Researcher: The target is Chondroitin proteoglycan 4 domain-containing protein, possibly just one domain of it, with this sequence: MVDFLDTVDKQYKDFVQQVHEFLLQNRCRYNIKSAKSGYTASYVNQQNKRTIATFITRKSGMKLRLFPEHILQYQACLNTLPDNMKKDIKKASVCKRLVDPNACNPRCIKGYEFMMDNEVYQKCRYSAFQHAICDENNGFMMTLLEKEIEASKCA

The starting minibinder is: SFAGLSPAERAAERATLVAQHNEAVSIAERLRKEGKPENRAEIARQEDQMRLLRKLLRELAKQ

Co-folded model of the target and the binder:
């Protein structure tokens, strides 16, 4: 915990700590890996054994990647996201497995299908919900994490 | 199939499917908030309806 936070730029520390504490309080475990571009901290929801979030360090700044396994249960929240987060979702790669069931790639993990602003999207699991950590986005990402934790409890 | 629909017919059909999808979302969210175990079957039916409607919307968009 403390060692990872020491590597995080000051502007991100409060949000990273907030997410960390929330996820640990809600039956998640985490793992930190060193990478050439910095650190990756991943959180695994112990109730379903699925990754729920990953902090990623990029040259442009730190990002949070969300894995909303139960997005369909709270997809209406997507309509309330700020424009830059909606833009991130729209420009994400299309999930080949969802678009063409016959497109078989053993390493392709099924992405997300959902509706946002009355449009249907089929987006890559790893790029669909990846957003910059900044004041504009942080509250909305926290809300999405809260929705996913709640959805996991009702499963 | 949606082949052969005019642009106006396509827009009307799309609006209908979107409205039906959003109604199913609203119903499922309300039932989940109530938290009653007896609502599980109805929630599942609404989720199946949402899946069908999204499939139809994708098919309509290909035309």
């Amino acid at each position: 915990m403390v060692d990872f936070l020491d590597t995080v730029d000051k502007q991100y520390k409060d949000f990273v700590q907030q997410v960390h504490e929330f996820l640990l309080q809600n039956r998640c475990r985490y793992n930190i890996k060193s990478a050439k571009s910095g650190y990756t901290a991943s959180y695994v929801n112990q109730q379903n054994k699925r990754t729920i979030a990953t902090f990623i360090t990029r040259k442009s700044g730190m990002k949070l990647r969300l894995f909303p396994e139960h997005i369909l249960q709270y997809q209406a929240c997507l309509n309330t996201l700020p424009d830059n987060m909606k833009k991130d979702i729209k420009k994400a790669s299309v999930c080949k497995r969802l678009v063409d069931p016959n497109a078989c790639n053993p390493r392709c993990i099924k992405g997300y299908e959902f509706m946002m602003d009355n449009e249907v999207y089929q987006k890559c699991r790893y790029s669909a919900f990846q957003h910059a950590i900044c004041d504009e986005n942080n509250g909305f990402m926290m809300t999405l994490l809260e929705k996913e934790i709640e959805a996991s409890k009702c499963a | 199939s949606f082949a052969g629909l005019s642009p106006a017919e396509r827009a009307a059909e799309r609006a209908t499917l979107v409205a039906q999808h959003n109604e199913a979302v609203s119903i499922a969210e309300r039932l989940r908030k109530e938290g009653k175990p007896e609502n599980r079957a109805e929630i599942a039916r609404q989720e199946d309806q949402m899946r069908l409607l999204r499939k139809l919307l994708r098919e309509l968009a290909k035309q």

Modeller: All the structures and binding outcomes here are computed predictions, with no experimental measurement behind them.

Researcher: In the binder's second helix, Leu57 rests against the target's Val120. What does Leu57Glu do?

Modeller: It is predicted to bind far worse, so the starting design remains the incumbent, the best so far. The variant has no reliable placement on the target. Val120 offers a hydrophobic side chain on a strand, and pressing a carboxylate against it probably costs hydration with little in return.

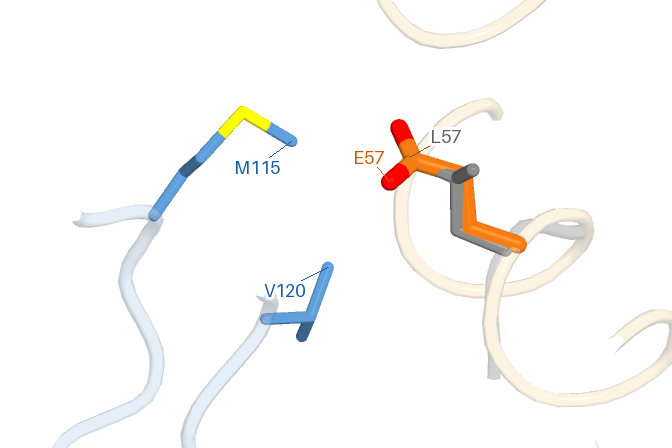
Leu57Glu laid onto the earlier pose near Met115 and Val120, with the old side chain gray, the new one orange and the target's residues blue. Here and below, any dashes link polar atoms that lie close in one sampled model; the description keeps to bonds found in a majority of the models.

Researcher: Glu13, in the binder's first helix, has no lasting contact with the target. How does Glu13Arg fare?

Modeller: Predicted affinity is higher, and this becomes the incumbent. Arg13 makes no lasting contact either, so the contacts don't explain the gain. An effect of overall charge or helix stability is possible.

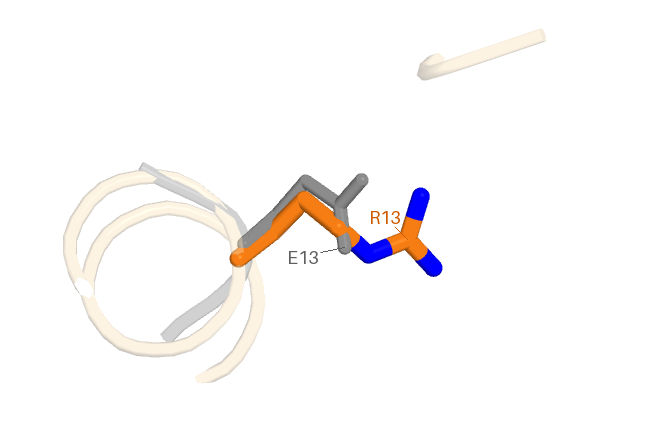
Glu13Arg, with no target residue close enough to be drawn.

Researcher: Next door, Arg14 forms a salt bridge with the target's Glu119 and a hydrogen bond to the backbone of its Asn118. What about Arg14Tyr?

Modeller: That mutation is predicted to destabilize the complex greatly, and it is dropped. No dependable binding arrangement emerges. Arginine can pair with an acid while donating a hydrogen bond to a backbone carbonyl. Tyrosine is uncharged and stiffer, so it probably cannot hold this part of the target in the same way.

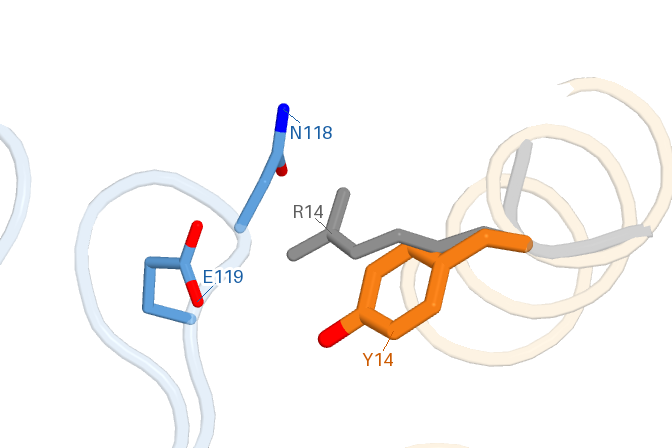
Arg14Tyr laid onto the earlier pose, with the target's Asn118 and Glu119.

Researcher: Arg54, in the second helix, lies against the target's Leu72, Glu113 and Val120, and forms a salt bridge with that glutamate. What happens with Arg54Tyr?

Modeller: Predicted binding is much weaker, so Arg54 stays. Tyr54 touches the same target residues, adds Phe114 and Met115, and hydrogen bonds to Gln75, but the salt bridge is gone. Elsewhere, the binder's Val18 reaches Met115, His21 hydrogen bonds to Gln75 and Glu47 meets Leu72, while Arg58 comes off Val120. The rigid ring may crowd its neighbours, and extra contacts need not mean a better fit.

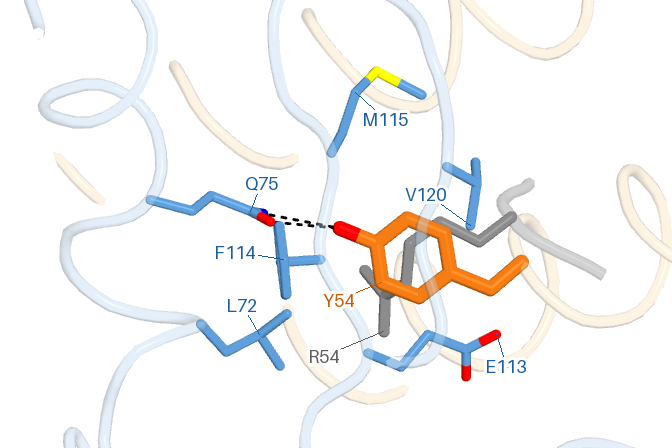
Arg54Tyr with the target's Leu72, Gln75, Glu113, Phe114, Met115 and Val120.

Researcher: His21, in the first helix, sits against the target's Met115. How does His21Phe compare?

Modeller: It is predicted to bind much more weakly than the incumbent, which keeps His21. The variant finds no convincing position on the target. Phenylalanine usually suits a methionine neighbour, but it is larger than histidine and lacks the ring nitrogens, so this spot may need a compact ring with some polarity.

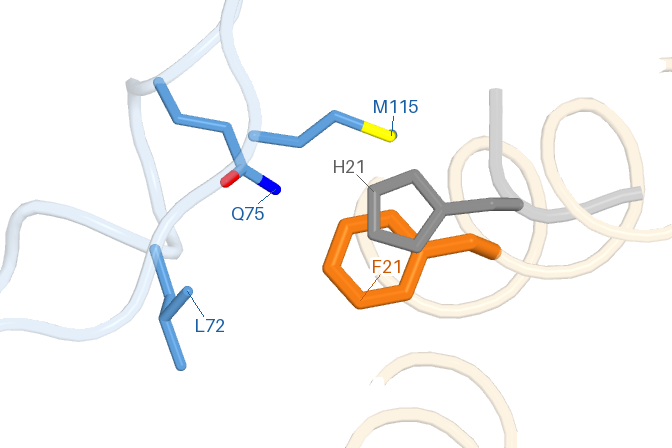
His21Phe with the target's Leu72, Gln75 and Met115.

Researcher: Back to the binder's Leu57 and its contact with the target's Val120. What does Leu57Ala give?

Modeller: A large drop in predicted affinity, so leucine is retained. Again the binder's placement is uncertain. Alanine is uncharged and comfortable in a helix, but probably too short to cover Val120. Together with the glutamate result, this suggests the position needs hydrophobic bulk.

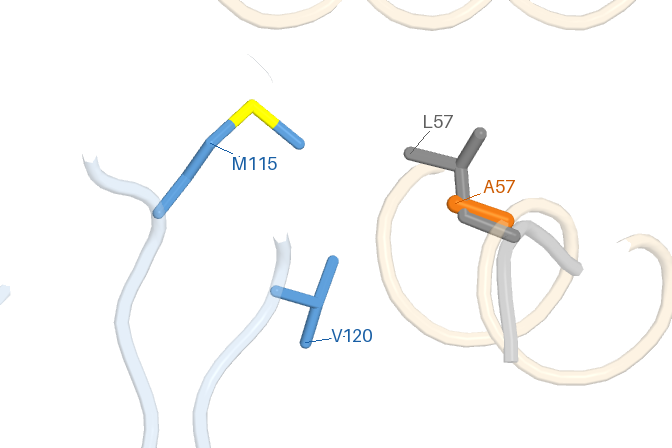
Leu57Ala with the target's Met115 and Val120.

Researcher: Its neighbour Arg58 makes a salt bridge with the target's Glu113 and lies along Val120 and Gln122. And Arg58Ala?

Modeller: This design is predicted to bind far worse and is set aside. Ala58 has no persistent contact with the target. Shortening the side chain removes both the charge pairing and the packing across these strands, and either loss could matter.

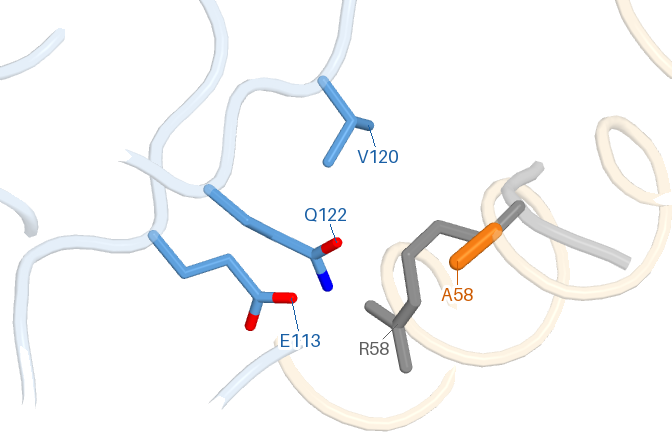
Arg58Ala with the target's Glu113, Val120 and Gln122.

Researcher: The incumbent still has Arg54 against the target's Leu72, Glu113 and Val120, salt bridge included. What about Arg54Met?

Modeller: It is predicted to bind more tightly, and the new incumbent carries Met54 along with Arg13. Met54 nestles against the target's Glu113, Phe114 and Val120. The binder's Glu47 and Met50 now touch Leu72, and His21 hydrogen bonds to Gln75. Methionine gives up the salt bridge just as tyrosine does, so that loss alone cannot explain the tyrosine result. A slim, flexible, nonpolar chain seems to fit this largely hydrophobic patch better than a charge or a bulky ring.

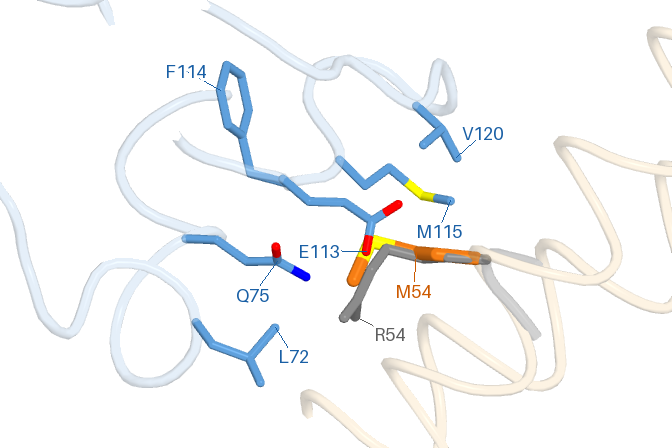
Arg54Met with the target's Leu72, Gln75, Glu113, Phe114, Met115 and Val120.

Researcher: Now Arg14Ile together with Glu47Met. Arg14 holds the target's Glu119 and Asn118 backbone, and Glu47, in the second helix, touches its Leu72. What is the result?

Modeller: The pair is predicted to destabilize the complex severely, and neither is kept. The binder shifts on the target, Ile14 has no stable partner, and Met47 lies against Leu72 and Gln73. Losing the arginine's polar bonds is a plausible cause, given Arg14Tyr, but the two mutations cannot be separated here.

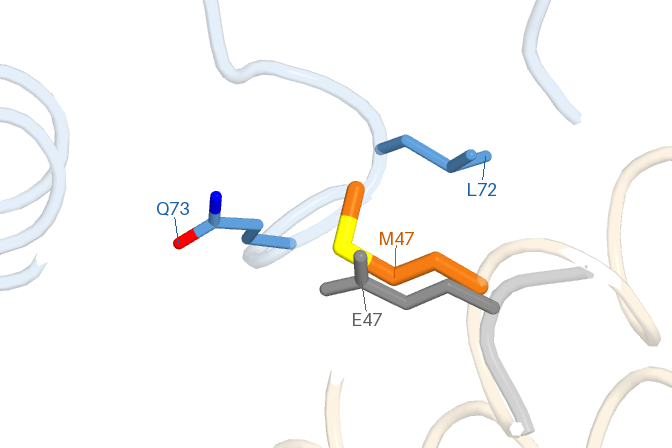
Glu47Met with the target's Leu72 and Gln73.

Researcher: Asn22, in the first helix, hydrogen bonds to the target's Asn118. Does Asn22Gln change anything?

Modeller: Predicted binding is about the same, and the incumbent keeps Asn22. The longer glutamine loses the hydrogen bond and finds no regular replacement. That bond therefore seems to contribute little, perhaps because water can satisfy these amides equally well.

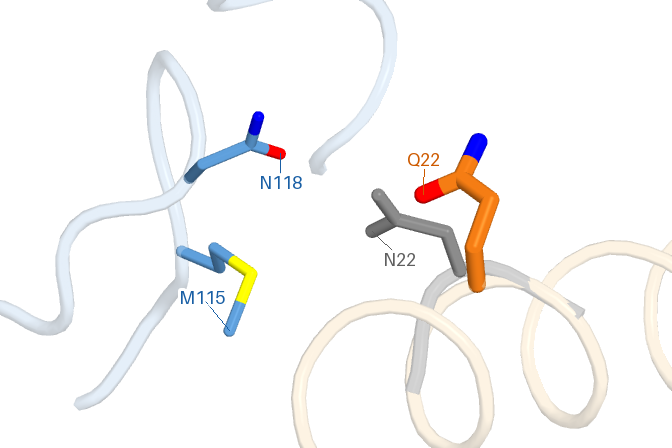
Asn22Gln with the target's Met115 and Asn118.

Researcher: What about Glu47Asp with Arg58Glu? Glu47 touches the target's Leu72, while Arg58 pairs with its Glu113 and rests on Val120 and Gln122.

Modeller: Predicted affinity is much lower, so both are discarded. Asp47 still touches Leu72 and Glu58 still meets Val120 and Gln122, but the salt bridge disappears. Putting a negative charge near Glu113 probably turns attraction into repulsion, although the shorter side chain at 47 may share the blame.

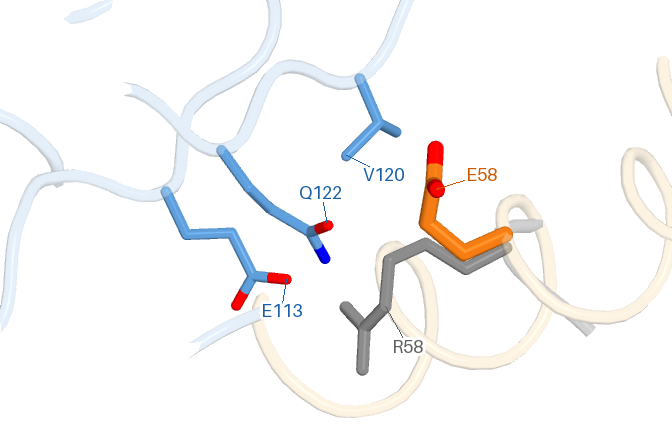
Arg58Glu with the target's Glu113, Val120 and Gln122.

Researcher: Leu56, in the second helix, makes no consistent contact with the target. How does Leu56Gln do?

Modeller: Predicted affinity is essentially unchanged, and the incumbent stands. Gln56 stays clear of the target too. The position appears to lie outside the interface and to accept a polar side chain.

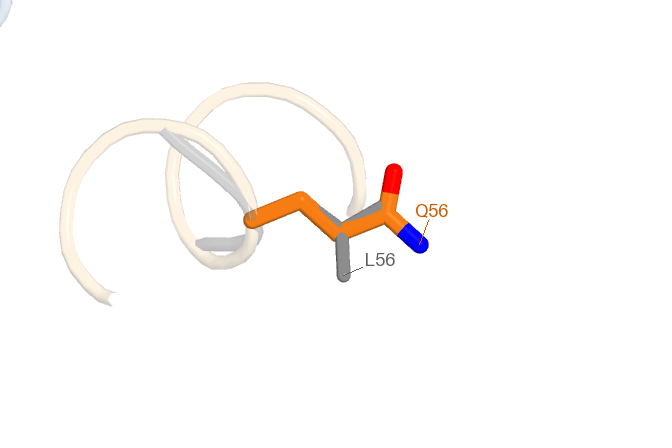
Leu56Gln, with no target residue near enough to be drawn.

Researcher: Glu29, in the first helix, only grazes the target's Ala76, and Glu47 sits against its Leu72. What follows from Glu29Val with Glu47Ala?

Modeller: The design is predicted to bind far worse, and both glutamates remain. It has no trustworthy docked position. Alanine may be too short to reach Leu72, valine is less suited to a helix, and two negative charges vanish at once. Which of these matters is unresolved.

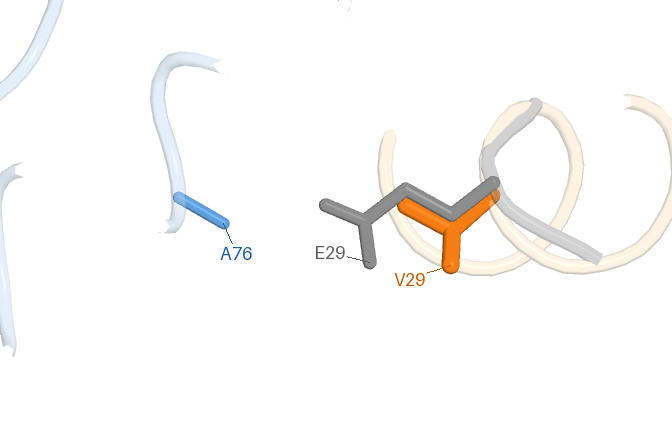
Glu29Val laid onto the earlier pose, with the target's Ala76.

Researcher: And Glu29Lys alone, starting from that same faint contact with the target's Ala76?

Modeller: Predicted binding is much weaker, so Glu29 stays. Lys29 forms no lasting contact. Losing so slight a touch doesn't explain so large a drop, though the negative charge may matter over a longer range.

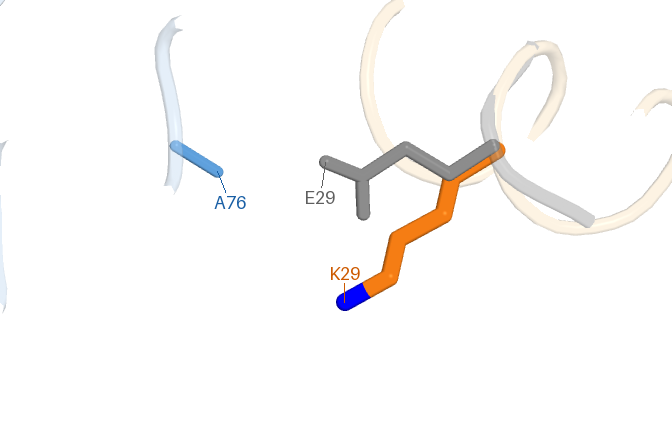
Glu29Lys with the target's Ala76.

Researcher: Arg40, in the second helix, has no regular partner on the target. What does Arg40Lys do?

Modeller: It is predicted to bind about as well as the incumbent and is not carried forward. Lys40 has no regular partner either. Both side chains are long and positive, so the swap probably changes little in this arrangement.

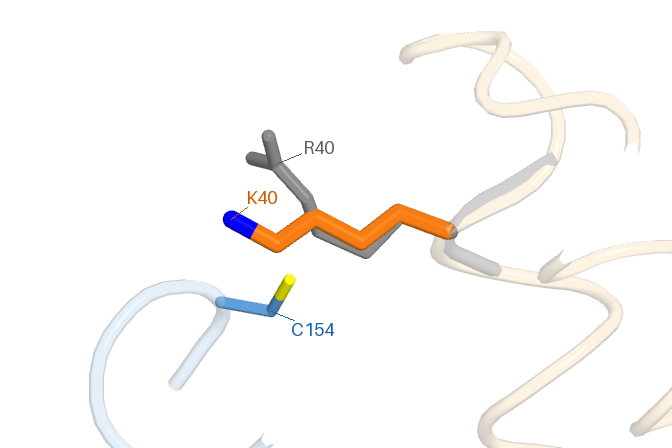
Arg40Lys with the target's Cys154.

Researcher: Returning to Arg58, with its salt bridge to the target's Glu113 and its packing on Val120 and Gln122, how does Arg58Tyr fare?

Modeller: It is predicted to bind worse, so arginine is kept. Tyr58 preserves the packing but loses the salt bridge, and the binder's Asn22 lets go of the target's Asn118. The drop is smaller than with alanine, which suggests that bulk does part of the job here and positive charge adds to it.

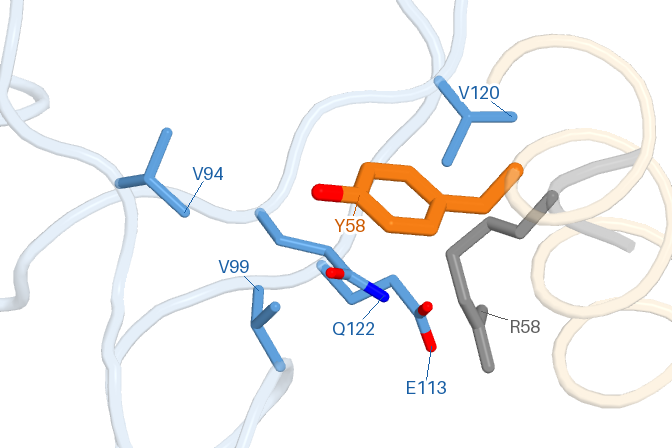
Arg58Tyr with the target's Val94, Val99, Glu113, Val120 and Gln122.

Researcher: Arg32, in the first helix, leans on the target's Gln73, while Leu56 has no consistent target contact. What happens with Arg32Gln and Leu56Gln together?

Modeller: They are predicted to stabilize the complex, and both join the incumbent. Gln32 hydrogen bonds to the backbone of the target's Glu150 and rests on Glu150 and Ala151, while Gln56 remains out of contact. The binder's Arg40 gains a hydrogen bond to the Ala155 backbone, Val18 meets Met115 and Val25 meets Gln75. The hydrogen bonds from His21 to Gln75 and from Asn22 to Asn118 are lost. Since Leu56Gln alone makes little difference, Arg32Gln is the likelier cause. Its shorter, neutral amide may let the binder settle against the target's last helix.

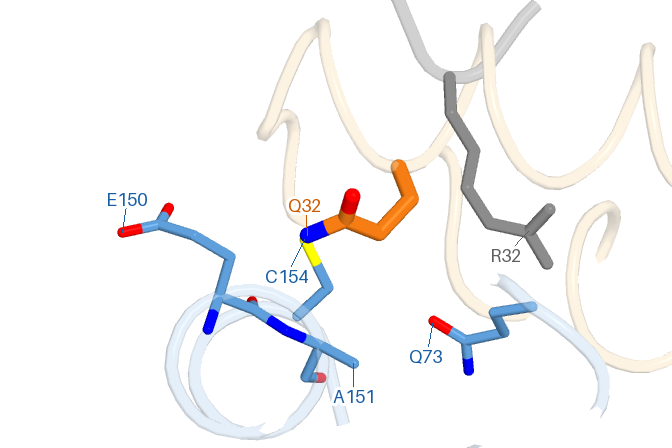
Arg32Gln with the target's Gln73, Glu150, Ala151 and Cys154.

Researcher: Which design is best overall?

Modeller: That last one, carrying Glu13Arg, Arg32Gln, Arg54Met and Leu56Gln. It is predicted to bind far better than the start, and its interface is modelled with confidence. Its sequence is: SFAGLSPAERAARRATLVAQHNEAVSIAERLQKEGKPENRAEIARQEDQMRLLMKQLRELAKQ

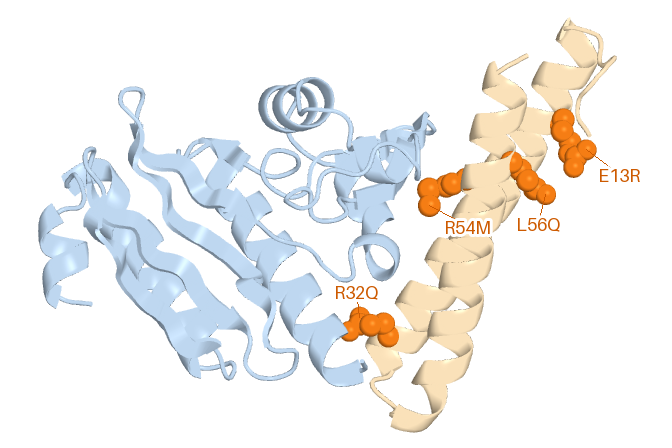
The whole final complex, with the target pale blue, the binder pale orange and the side chains that differ from the start as orange spheres.

Researcher: What does this target want from a binder?

Modeller: The predictions favor nonpolar packing on the target's strands around Phe114, Met115 and Val120, flanked by charge pairs. On the binder, that means flexible methionine at 54, hydrophobic bulk such as leucine at 57, and histidine at 21. Arginines at 14 and 58 pair with the target's Glu119 and Glu113.

Toward the target's helices, they favor glutamine at binder position 32 and glutamate at 29, which in the final design forms a salt bridge with the target's Lys147, a possible reason lysine fares poorly there. The binder's Arg40 bonds to the backbone of the target's Cys154 and Ala155, while its Glu47, Met50 and Arg51 cover the target's Leu72, though their individual importance is unsettled. Binder positions 22 and 56 appear tolerant, and Arg13 is favored without direct contact.

The predictions argue against tyrosine at 14, 54 or 58, phenylalanine at 21, alanine at 57 or 58, an acid at 57 and probably at 58, and a positive charge at 29.